# Side-chain preferences in a minibinder for ribosomal protein bL9

The target was the large ribosomal subunit protein bL9 from Chloroflexota.

Target sequence: MGDKATGVAHLEAKPGRAPSGGPRPGGRQEAVVMRVVFLDNVEGVAQAGEVKNVADGYARNFLLPRKLAAAATTATLQQAEARAKALAREEEKRDEAARATIARLSAAPIVITARAGEQGKLFGSVTASDIAEAVAAMTGGALEHRQVALEAPIKEIGTYQVPVSLTRNVRTEVTVEVRAEGE

Starting binder sequence: SEEEELLLLLGEIFDQLDEELREKGISGEPYSEEDIRRILELYKFPEEEIEAFIRFRRRQRARLERKAQ

Backbone model:
Amino acid sequence: MGDKATGVAHLEAKPGRAPSGGPRPGGRQEAVVMRVVFLDNVEGVAQAGEVKNVADGYARNFLLPRKLAAAATTATLQQAEARAKALAREEEKRDEAARATIARLSAAPIVITARAGEQGKLFGSVTASDIAEAVAAMTGGALEHRQVALEAPIKEIGTYQVPVSLTRNVRTEVTVEVRAEGE
Amino acid sequence: SEEEELLLLLGEIFDQLDEELREKGISGEPYSEEDIRRILELYKFPEEEIEAFIRFRRRQRARLERKAQ
């Protein structure tokens, strides 16, 4: 039993076939493939989330039109994902600080004194900027006037609930007490 | 802002994915919001950034509808 035979012709290739001598037909065939990420399980083919090379015609005529898979753009989506994760981490840090700040804002009303005339009318008004400055003074942080949801300037003494956005995910209502000056 | 840059980048990525469908004759319909969500979830994007991008795409469509009137 010679091995070596042919080794190469080995395969169990039958010895008596010298003229064809060769391997089976089928030679080198270029397979046209497309790299895809599966969006859904496809029985016998892939599970959702797998990235595979599939026959181009199978992708073009079946998988992609039915949205069972999408073309894999791995490098650009991976770069975007890394940036999205970094952004989410920075935002979570800001949100945690804002949640700690809410307890301080809830402990007491924000007191703003202003000059008032008869019947509790202010000579001027209390604006979103005034409220933002008062909140910043109480919390030790910064707040922009656009983070204060005040539809119109306050023109009378009284107690008001004013929505404030500390971050895009952390919002609260602050109690603003407008008092007459000299009390 | 950094979030705005990310949203624009994702917009370019999905615009290119939609173009590949059209250019290769595969489908004339762009990836839907649900398709986009599924793709970004499979690539492990944070949920907040996925929803931010979905809102970004909705605003673009609303703008196009107003221009078409």

All structures and effects described here were computed from models of the binding interface, and none was measured.

## The second helix and the target's hydrophobic surface

With Pro30Gln and Tyr43Phe in place, the binder appeared to underperform the starting design in predicted binding. Loop residue Pro30 had only grazed the target's Lys67, while Tyr43, in the binder's second helix, had rested against the target's Val37 and Leu77. The variant could not be positioned reliably, so neither the loss of the rigid proline nor that of the hydroxyl could be blamed individually.

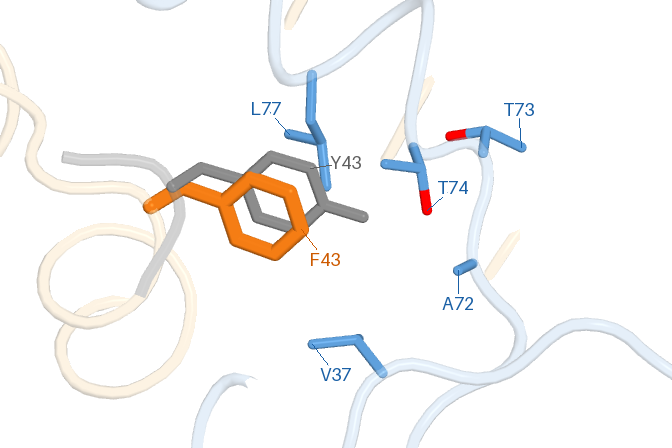
Tyr43Phe near target residues Val37, Thr74 and Leu77, with the old side chain gray, the new one orange and the target's residues blue. Throughout, dashed lines are the polar contacts of just the one model drawn; a bond that most other predictions lack is treated as absent in the text.

According to the structural model, Leu21Ala, Leu42Ile, Glu48Arg and Ala52Arg together increased binding. In the third helix, Glu48 had faced the like charge of the target's Glu91, whereas Arg48 formed salt bridges with Glu91, Glu92 and Asp95. Arg52 also paired with Glu91, although it lay near the target's Arg168. Ile42 kept the leucine's contacts with target residues Leu39 and Gly49 and added Val37, while Ala21 gave up only marginal contacts. Better charge complementarity and packing were both plausible contributors, and this variant became the current lead.

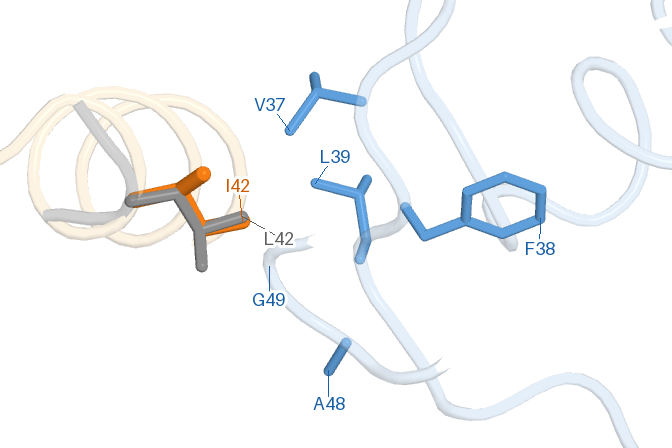
Leu42Ile beside target residues Val37, Leu39 and Gly49.

The variant carrying Leu10Asn, Tyr31Gln, Arg38Pro and Tyr43Phe was expected to bind far less tightly than the current lead, and it had no dependable bound arrangement. Arg38 had lain against the target's Leu39, hydrogen-bonded to its backbone and formed a salt bridge with Asp40. Proline could not reproduce those polar interactions and may have distorted the second helix. Tyr31's contact with the target's Ala70 was also at stake, whereas Leu10 had been peripheral.

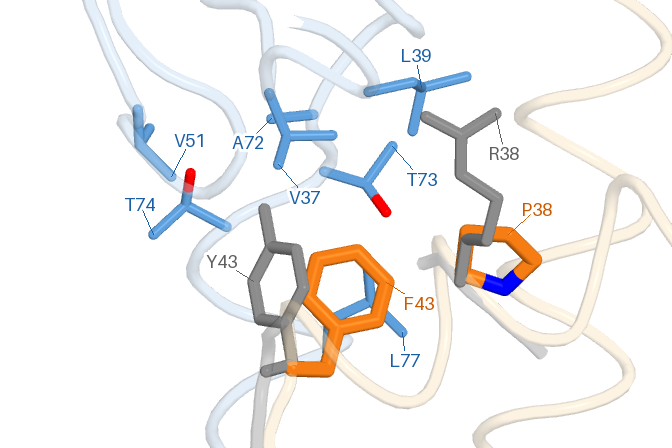
Tyr43Phe and Arg38Pro, overlaid on the earlier design's pose, with target residues Val37, Leu39 and Leu77.

## The binder's contacts along the target's helix

The model suggested that Glu3Gln and Ile13Phe left affinity much lower than before. Both lay in the first helix, where Glu3 had formed a salt bridge with the target's Arg168 and Ile13 had nestled against Thr76 and Leu77. Glutamine removed the charge, and a phenyl ring may have been too bulky for the isoleucine's place. Without a reliable structure, these explanations could not be separated.

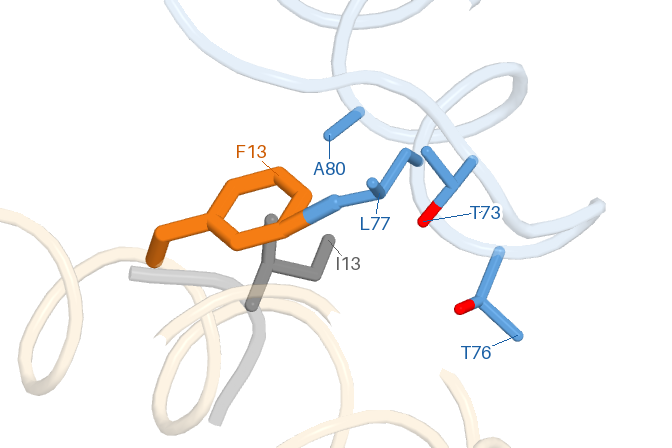
Ile13Phe near target residues Thr76, Leu77 and Ala80.

With Glu3Gly, Tyr43Arg, Phe45Trp and Pro46Arg, the binder appeared to fall far short of the current lead, and its modelled placement was uncertain. In the loop after the second helix, Phe45 had covered the target's Leu77, Ala80, Glu81 and Ala84, and Pro46 had continued along Ala84, Lys85 and Ala88. Small alanines leave room for a closely fitting nonpolar partner. A larger ring flanked by new positive charges probably suited this surface poorly, and Glu3's salt bridge was forfeited as well.

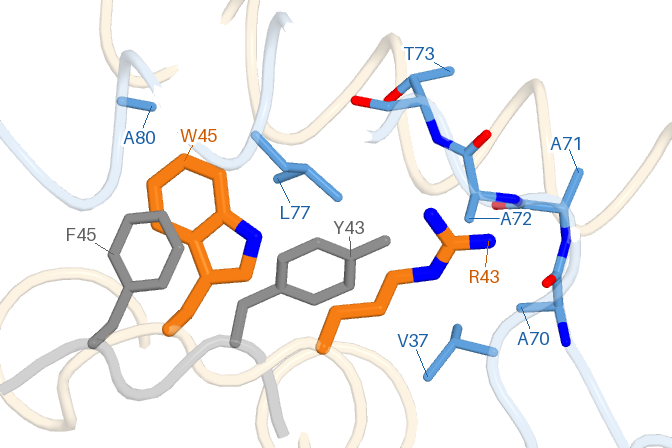
Tyr43Arg and Phe45Trp, superimposed on the earlier pose, with target residues Val37, Leu77 and Ala80.

In the structural model, Tyr43Leu, Phe45Arg, Pro46His and Glu49Gln sharply decreased binding, leaving no well-defined complex. Neutralizing Glu49 might have relieved its repulsion from the target's Glu91. However, this step also removed the aromatic rings that had met the target's Leu77 and put a charge on largely nonpolar surface, which could have outweighed any benefit.

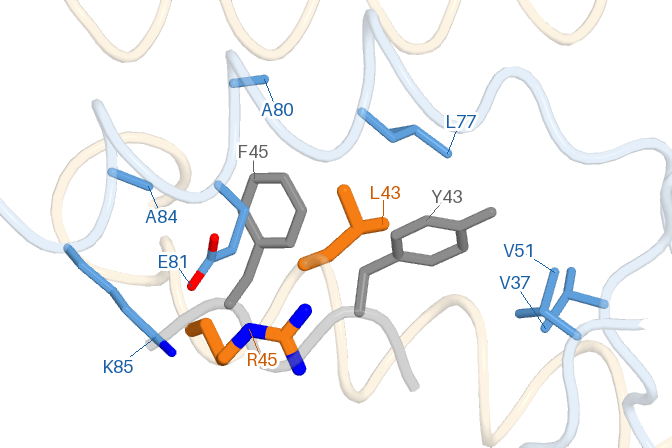
Tyr43Leu and Phe45Arg, placed on the earlier pose, with target residues Val37, Leu77, Ala80 and Ala84.

The combination of Glu2Asn, Ile42Leu, Phe45Lys and Arg48Asn was predicted to bind much more weakly than the current lead. Again, no trustworthy pose emerged, this time with Tyr43 intact. Lysine was a poor chemical substitute for Phe45, and asparagine could not maintain Arg48's salt bridges to the target's acidic patch. These seemed likelier causes than the change at peripheral Glu2 or the return to the original Leu42.

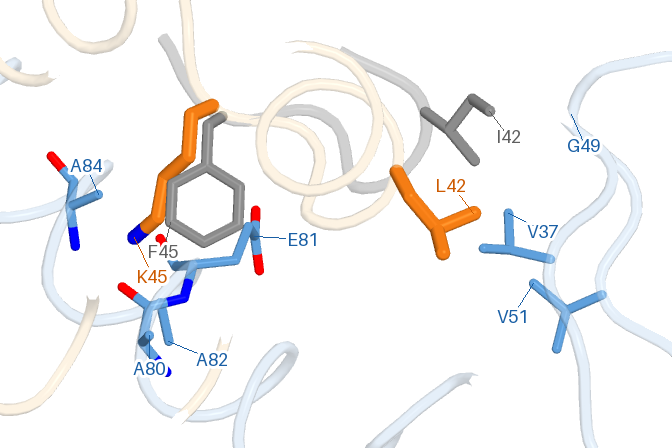
Phe45Lys and Ile42Leu, overlaid on the earlier pose, with target residues Val37, Gly49, Ala80 and Ala84.

## Charged borders and the nonpolar center

The model indicated that Lys24Ser and Glu49Phe raised affinity. Near the end of the first helix, Lys24 had placed a positive charge beside the target's Arg60, whereas Ser24 formed a hydrogen bond with it. Phe49 retained contact with the target's Ala84 without the glutamate's unfavorable proximity to Glu91. Each mutation thus removed a like-charge pairing, a reasonable explanation for their joint gain. Elsewhere, Pro30 gained a backbone hydrogen bond to the target's Lys67, and Glu5 lost its salt bridge to Arg83. Both mutations were carried forward.

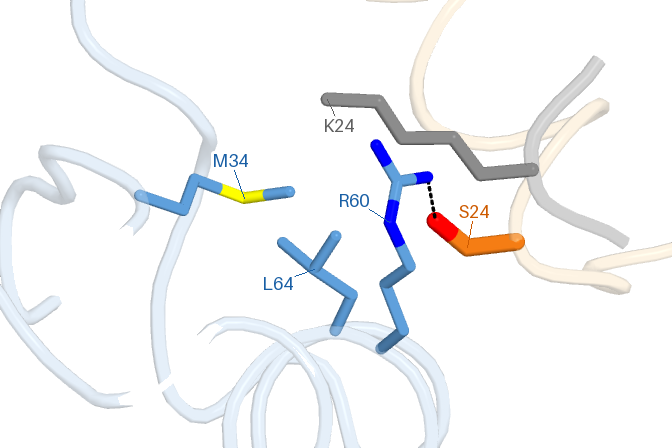
Lys24Ser near target residues Met34, Arg60 and Leu64.

Once Glu5Arg, Leu6His, Ile26Val and Ile39Gln were introduced, predicted binding fell far below that of the current lead, with no dependable pose. Leu6 had sat against the target's Ala80, Arg83 and Ala84, Ile26 against Leu64 and Pro65, and Ile39 against the target's Leu39. More polar residues at positions 6 and 39 probably undermined this packing, and Arg5 may have been repelled by Arg83.

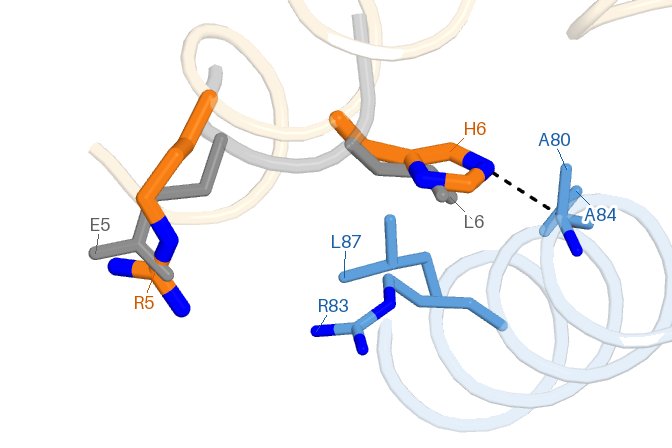
Leu6His and Glu5Arg beside target residues Ala80, Arg83, Ala84 and Leu87.

According to the model, Glu23Asn, Ile42Glu, Tyr43Glu and Phe45Ala greatly reduced binding. Glu23 had made little contact, but Ile42 had met the target's Val37 and Gly49, and Tyr43 now lay among Val37, Thr74, Leu77 and Gln78, hydrogen-bonding to Thr74. The variant could not be placed with confidence. Burying carboxylates here would be costly, and alanine would leave most of Phe45's footprint uncovered.

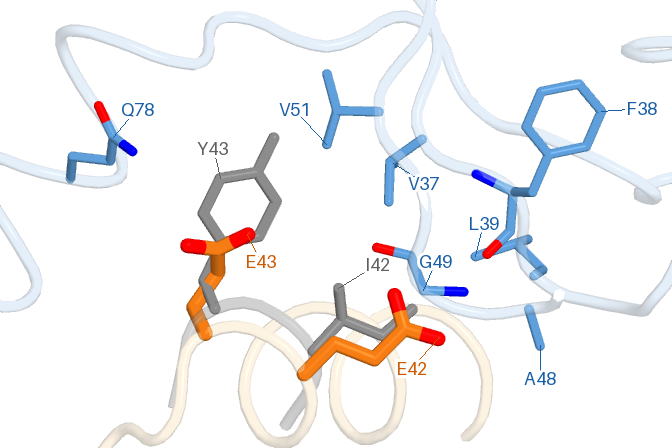
Tyr43Glu and Ile42Glu, superimposed on the earlier pose, with target residues Val37, Gly49 and Val51.

The Leu6Met and Tyr43Ile variant was expected to bind less tightly than the current lead. Met6 touched the target's Ala84 and Leu87 but no longer Ala80 or Arg83. Ile43 reached only Leu77, which the binder's Phe45 ceased to contact. Although Phe49 gained packing and Arg48 a salt bridge, the result suggested that a short, branched side chain could not fill the space the ring had occupied.

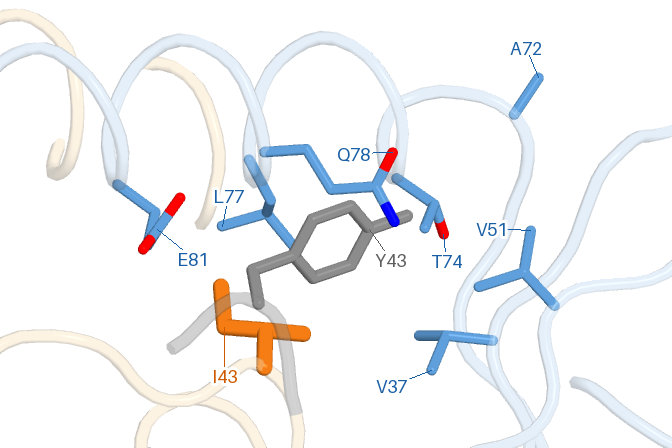
Tyr43Ile near target residues Val37, Thr74, Leu77 and Gln78.

The model suggested that Leu6Phe and Glu29Lys lowered affinity. Phe6 preserved the leucine's contacts and added the target's Leu87, while in the loop Lys29 lost the glutamate's faint contact with the target's Lys67. Phe45 again disengaged from Leu77. The larger ring may have shifted the binder, or the charge reversal may have been unfavorable, but the contacts did not settle the cause.

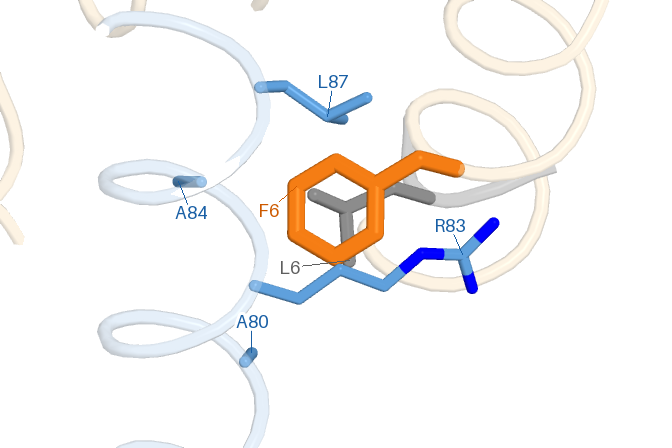
Leu6Phe beside target residues Ala80, Arg83, Ala84 and Leu87.

With Ile42Tyr, Tyr43Val, Phe45Ala and Arg52Met, the binder appeared far weaker than the current lead in the prediction, and its pose was unresolved. Tyrosine may have crowded the target's Val37 and Gly49, while the truncations at positions 43 and 45 removed much of the surface facing Leu77. Methionine also gave up Arg52's salt bridge to the target's Glu91.

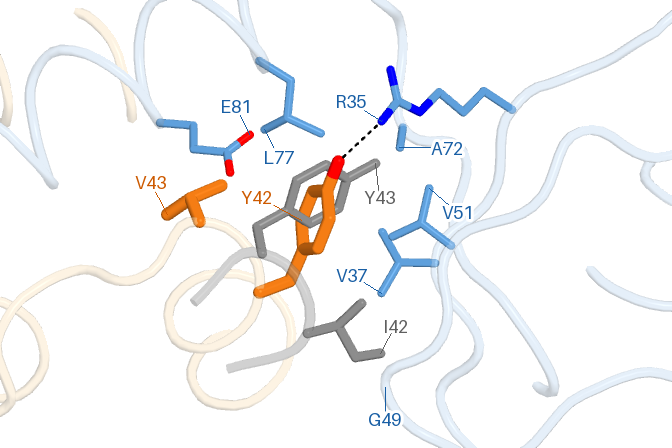
Tyr43Val and Ile42Tyr near target residues Val37, Gly49, Val51 and Leu77.

In the structural model, Leu17Ile and Tyr43Phe increased binding, and the variant became the current lead. Phe43 lost the hydrogen bond to the target's Thr74 and the contact with Gln78, but kept Val37, Thr74 and Leu77 and reached Val51. Ile17 largely withdrew from the target's Ala71, while the binder's Glu20 engaged Ala71 and Met34 and formed a salt bridge with Arg60. These gains apparently outweighed lost polar contacts with the target's Lys67. Because Tyr43Phe had also appeared in the first and third steps, those setbacks probably reflected its companion mutations or the surrounding sequence.

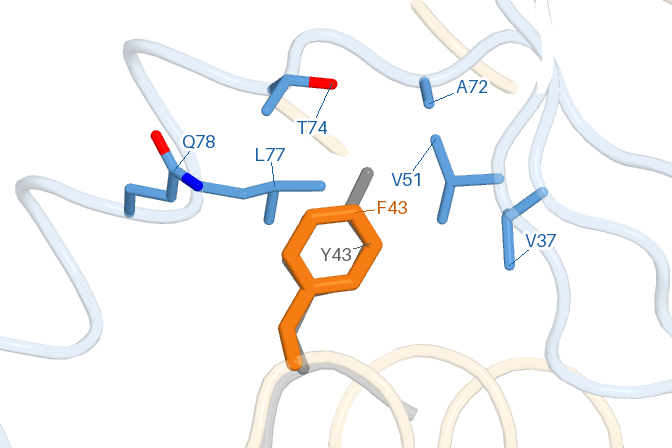
Tyr43Phe among target residues Val37, Val51, Thr74 and Leu77.

The variant with Glu2Arg, Leu9Val, Phe43Met and Lys44Arg was predicted to bind less tightly than the current lead. Arg2 added a salt bridge to the target's Glu90, and positions 9 and 44 remained marginal. Met43, like isoleucine before it, touched only Leu77, losing Val37, Val51 and Thr74. This repeated pattern suggested that the site needed the breadth of an aromatic ring as well as hydrophobicity.

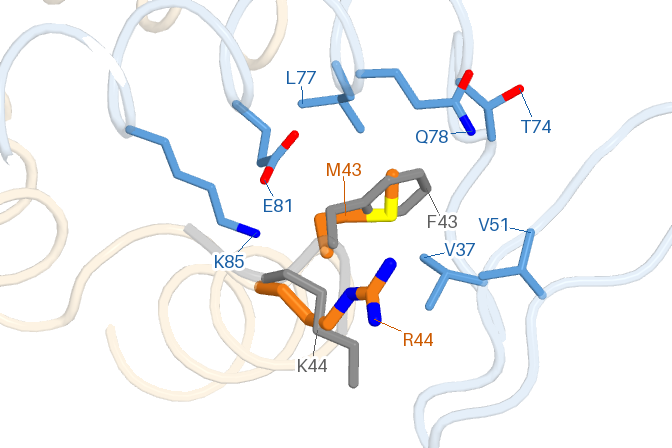
Phe43Met and Lys44Arg with target residues Val37, Val51, Leu77, Glu81 and Lys85.

## The periphery of the interface

The model suggested that Leu8Gln and Arg57Leu left affinity about where it was. Neither position, in the first and third helices respectively, made persistent contact with the target before or after mutation, which probably explained the tolerance. The current lead was retained.

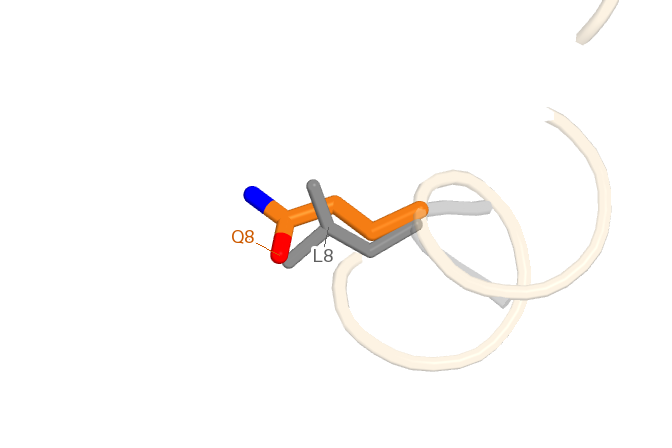
Leu8Gln, with no target residue near enough to be drawn.

With Ser24Trp and Asp35Gln in place, the binder appeared to underperform the current lead in modelled binding. Trp24 added the target's Met34 to the serine's contacts with Arg60 and Leu64, and Gln35 added Lys67 to its contact with Leu39. However, the binder's Glu20 lost its packing and its salt bridge to Arg60. The bulky indole may have displaced a more valuable neighbor.

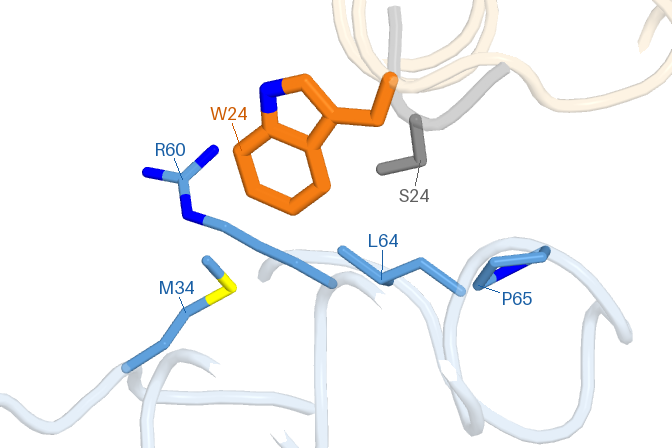
Ser24Trp beside target residues Met34, Arg60, Leu64 and Pro65.

According to the structural model, Ile26Gly and Arg55Ala left binding essentially unaffected, and neither was kept. By this step, loop residue Ile26 only brushed the target's Pro65, and Arg55 in the third helix had no lasting contact, so trimming them apparently cost little.

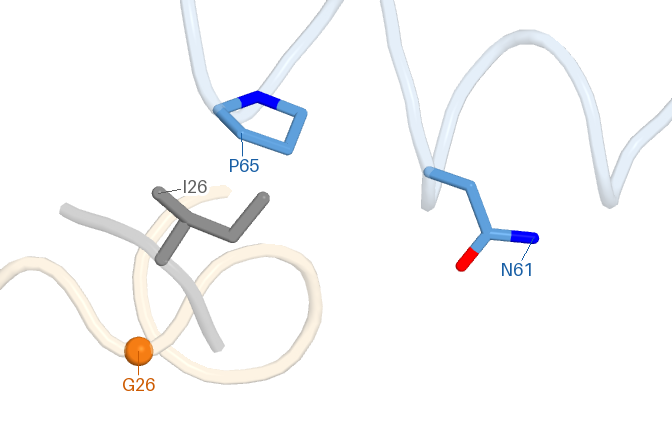
Ile26Gly near target residues Asn61 and Pro65.

## The resulting design and the target's preferences

The best design carried Leu17Ile, Leu21Ala, Lys24Ser, Leu42Ile, Tyr43Phe, Glu48Arg, Glu49Phe and Ala52Arg. It was predicted to bind far better than the starting design, with a confidently modelled interface.

Final binder sequence: SEEEELLLLLGEIFDQIDEEARESGISGEPYSEEDIRRILEIFKFPERFIERFIRFRRRQRARLERKAQ

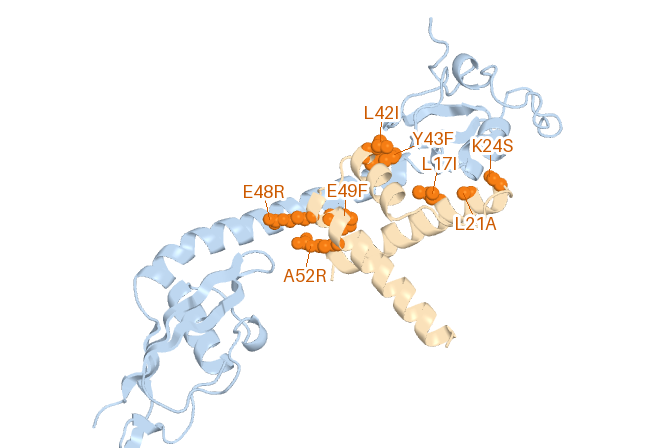
The final complex, with the target pale blue, the binder pale orange and the side chains that differ from the start shown as orange spheres.

Since mutations always came in groups, individual preferences remained inferences. The predictions favored a nonpolar center, with Ile39 and Ile42 against the target's Val37, an aromatic ring at position 43 between Val37 and Leu77, and Phe45, Pro46 and Phe49 along the target's helix around Ala84. They also favored keeping the aliphatic Leu6 and Ile13 against that helix, and Tyr31 near the target's Ala70.

Around this center, the predictions favored complementary charges: Glu3 for the target's Arg168, Glu20 for Arg60, Arg38 for Asp40, and Arg48 and Arg52 for the acidic patch of Glu91 and Asp95. A small, neutral residue suited position 24. They disfavored charges or truncations at positions 42, 43 and 45, proline at 38, extra bulk at 6, 13 and 24, and like charges facing the target's Arg60 or Glu91.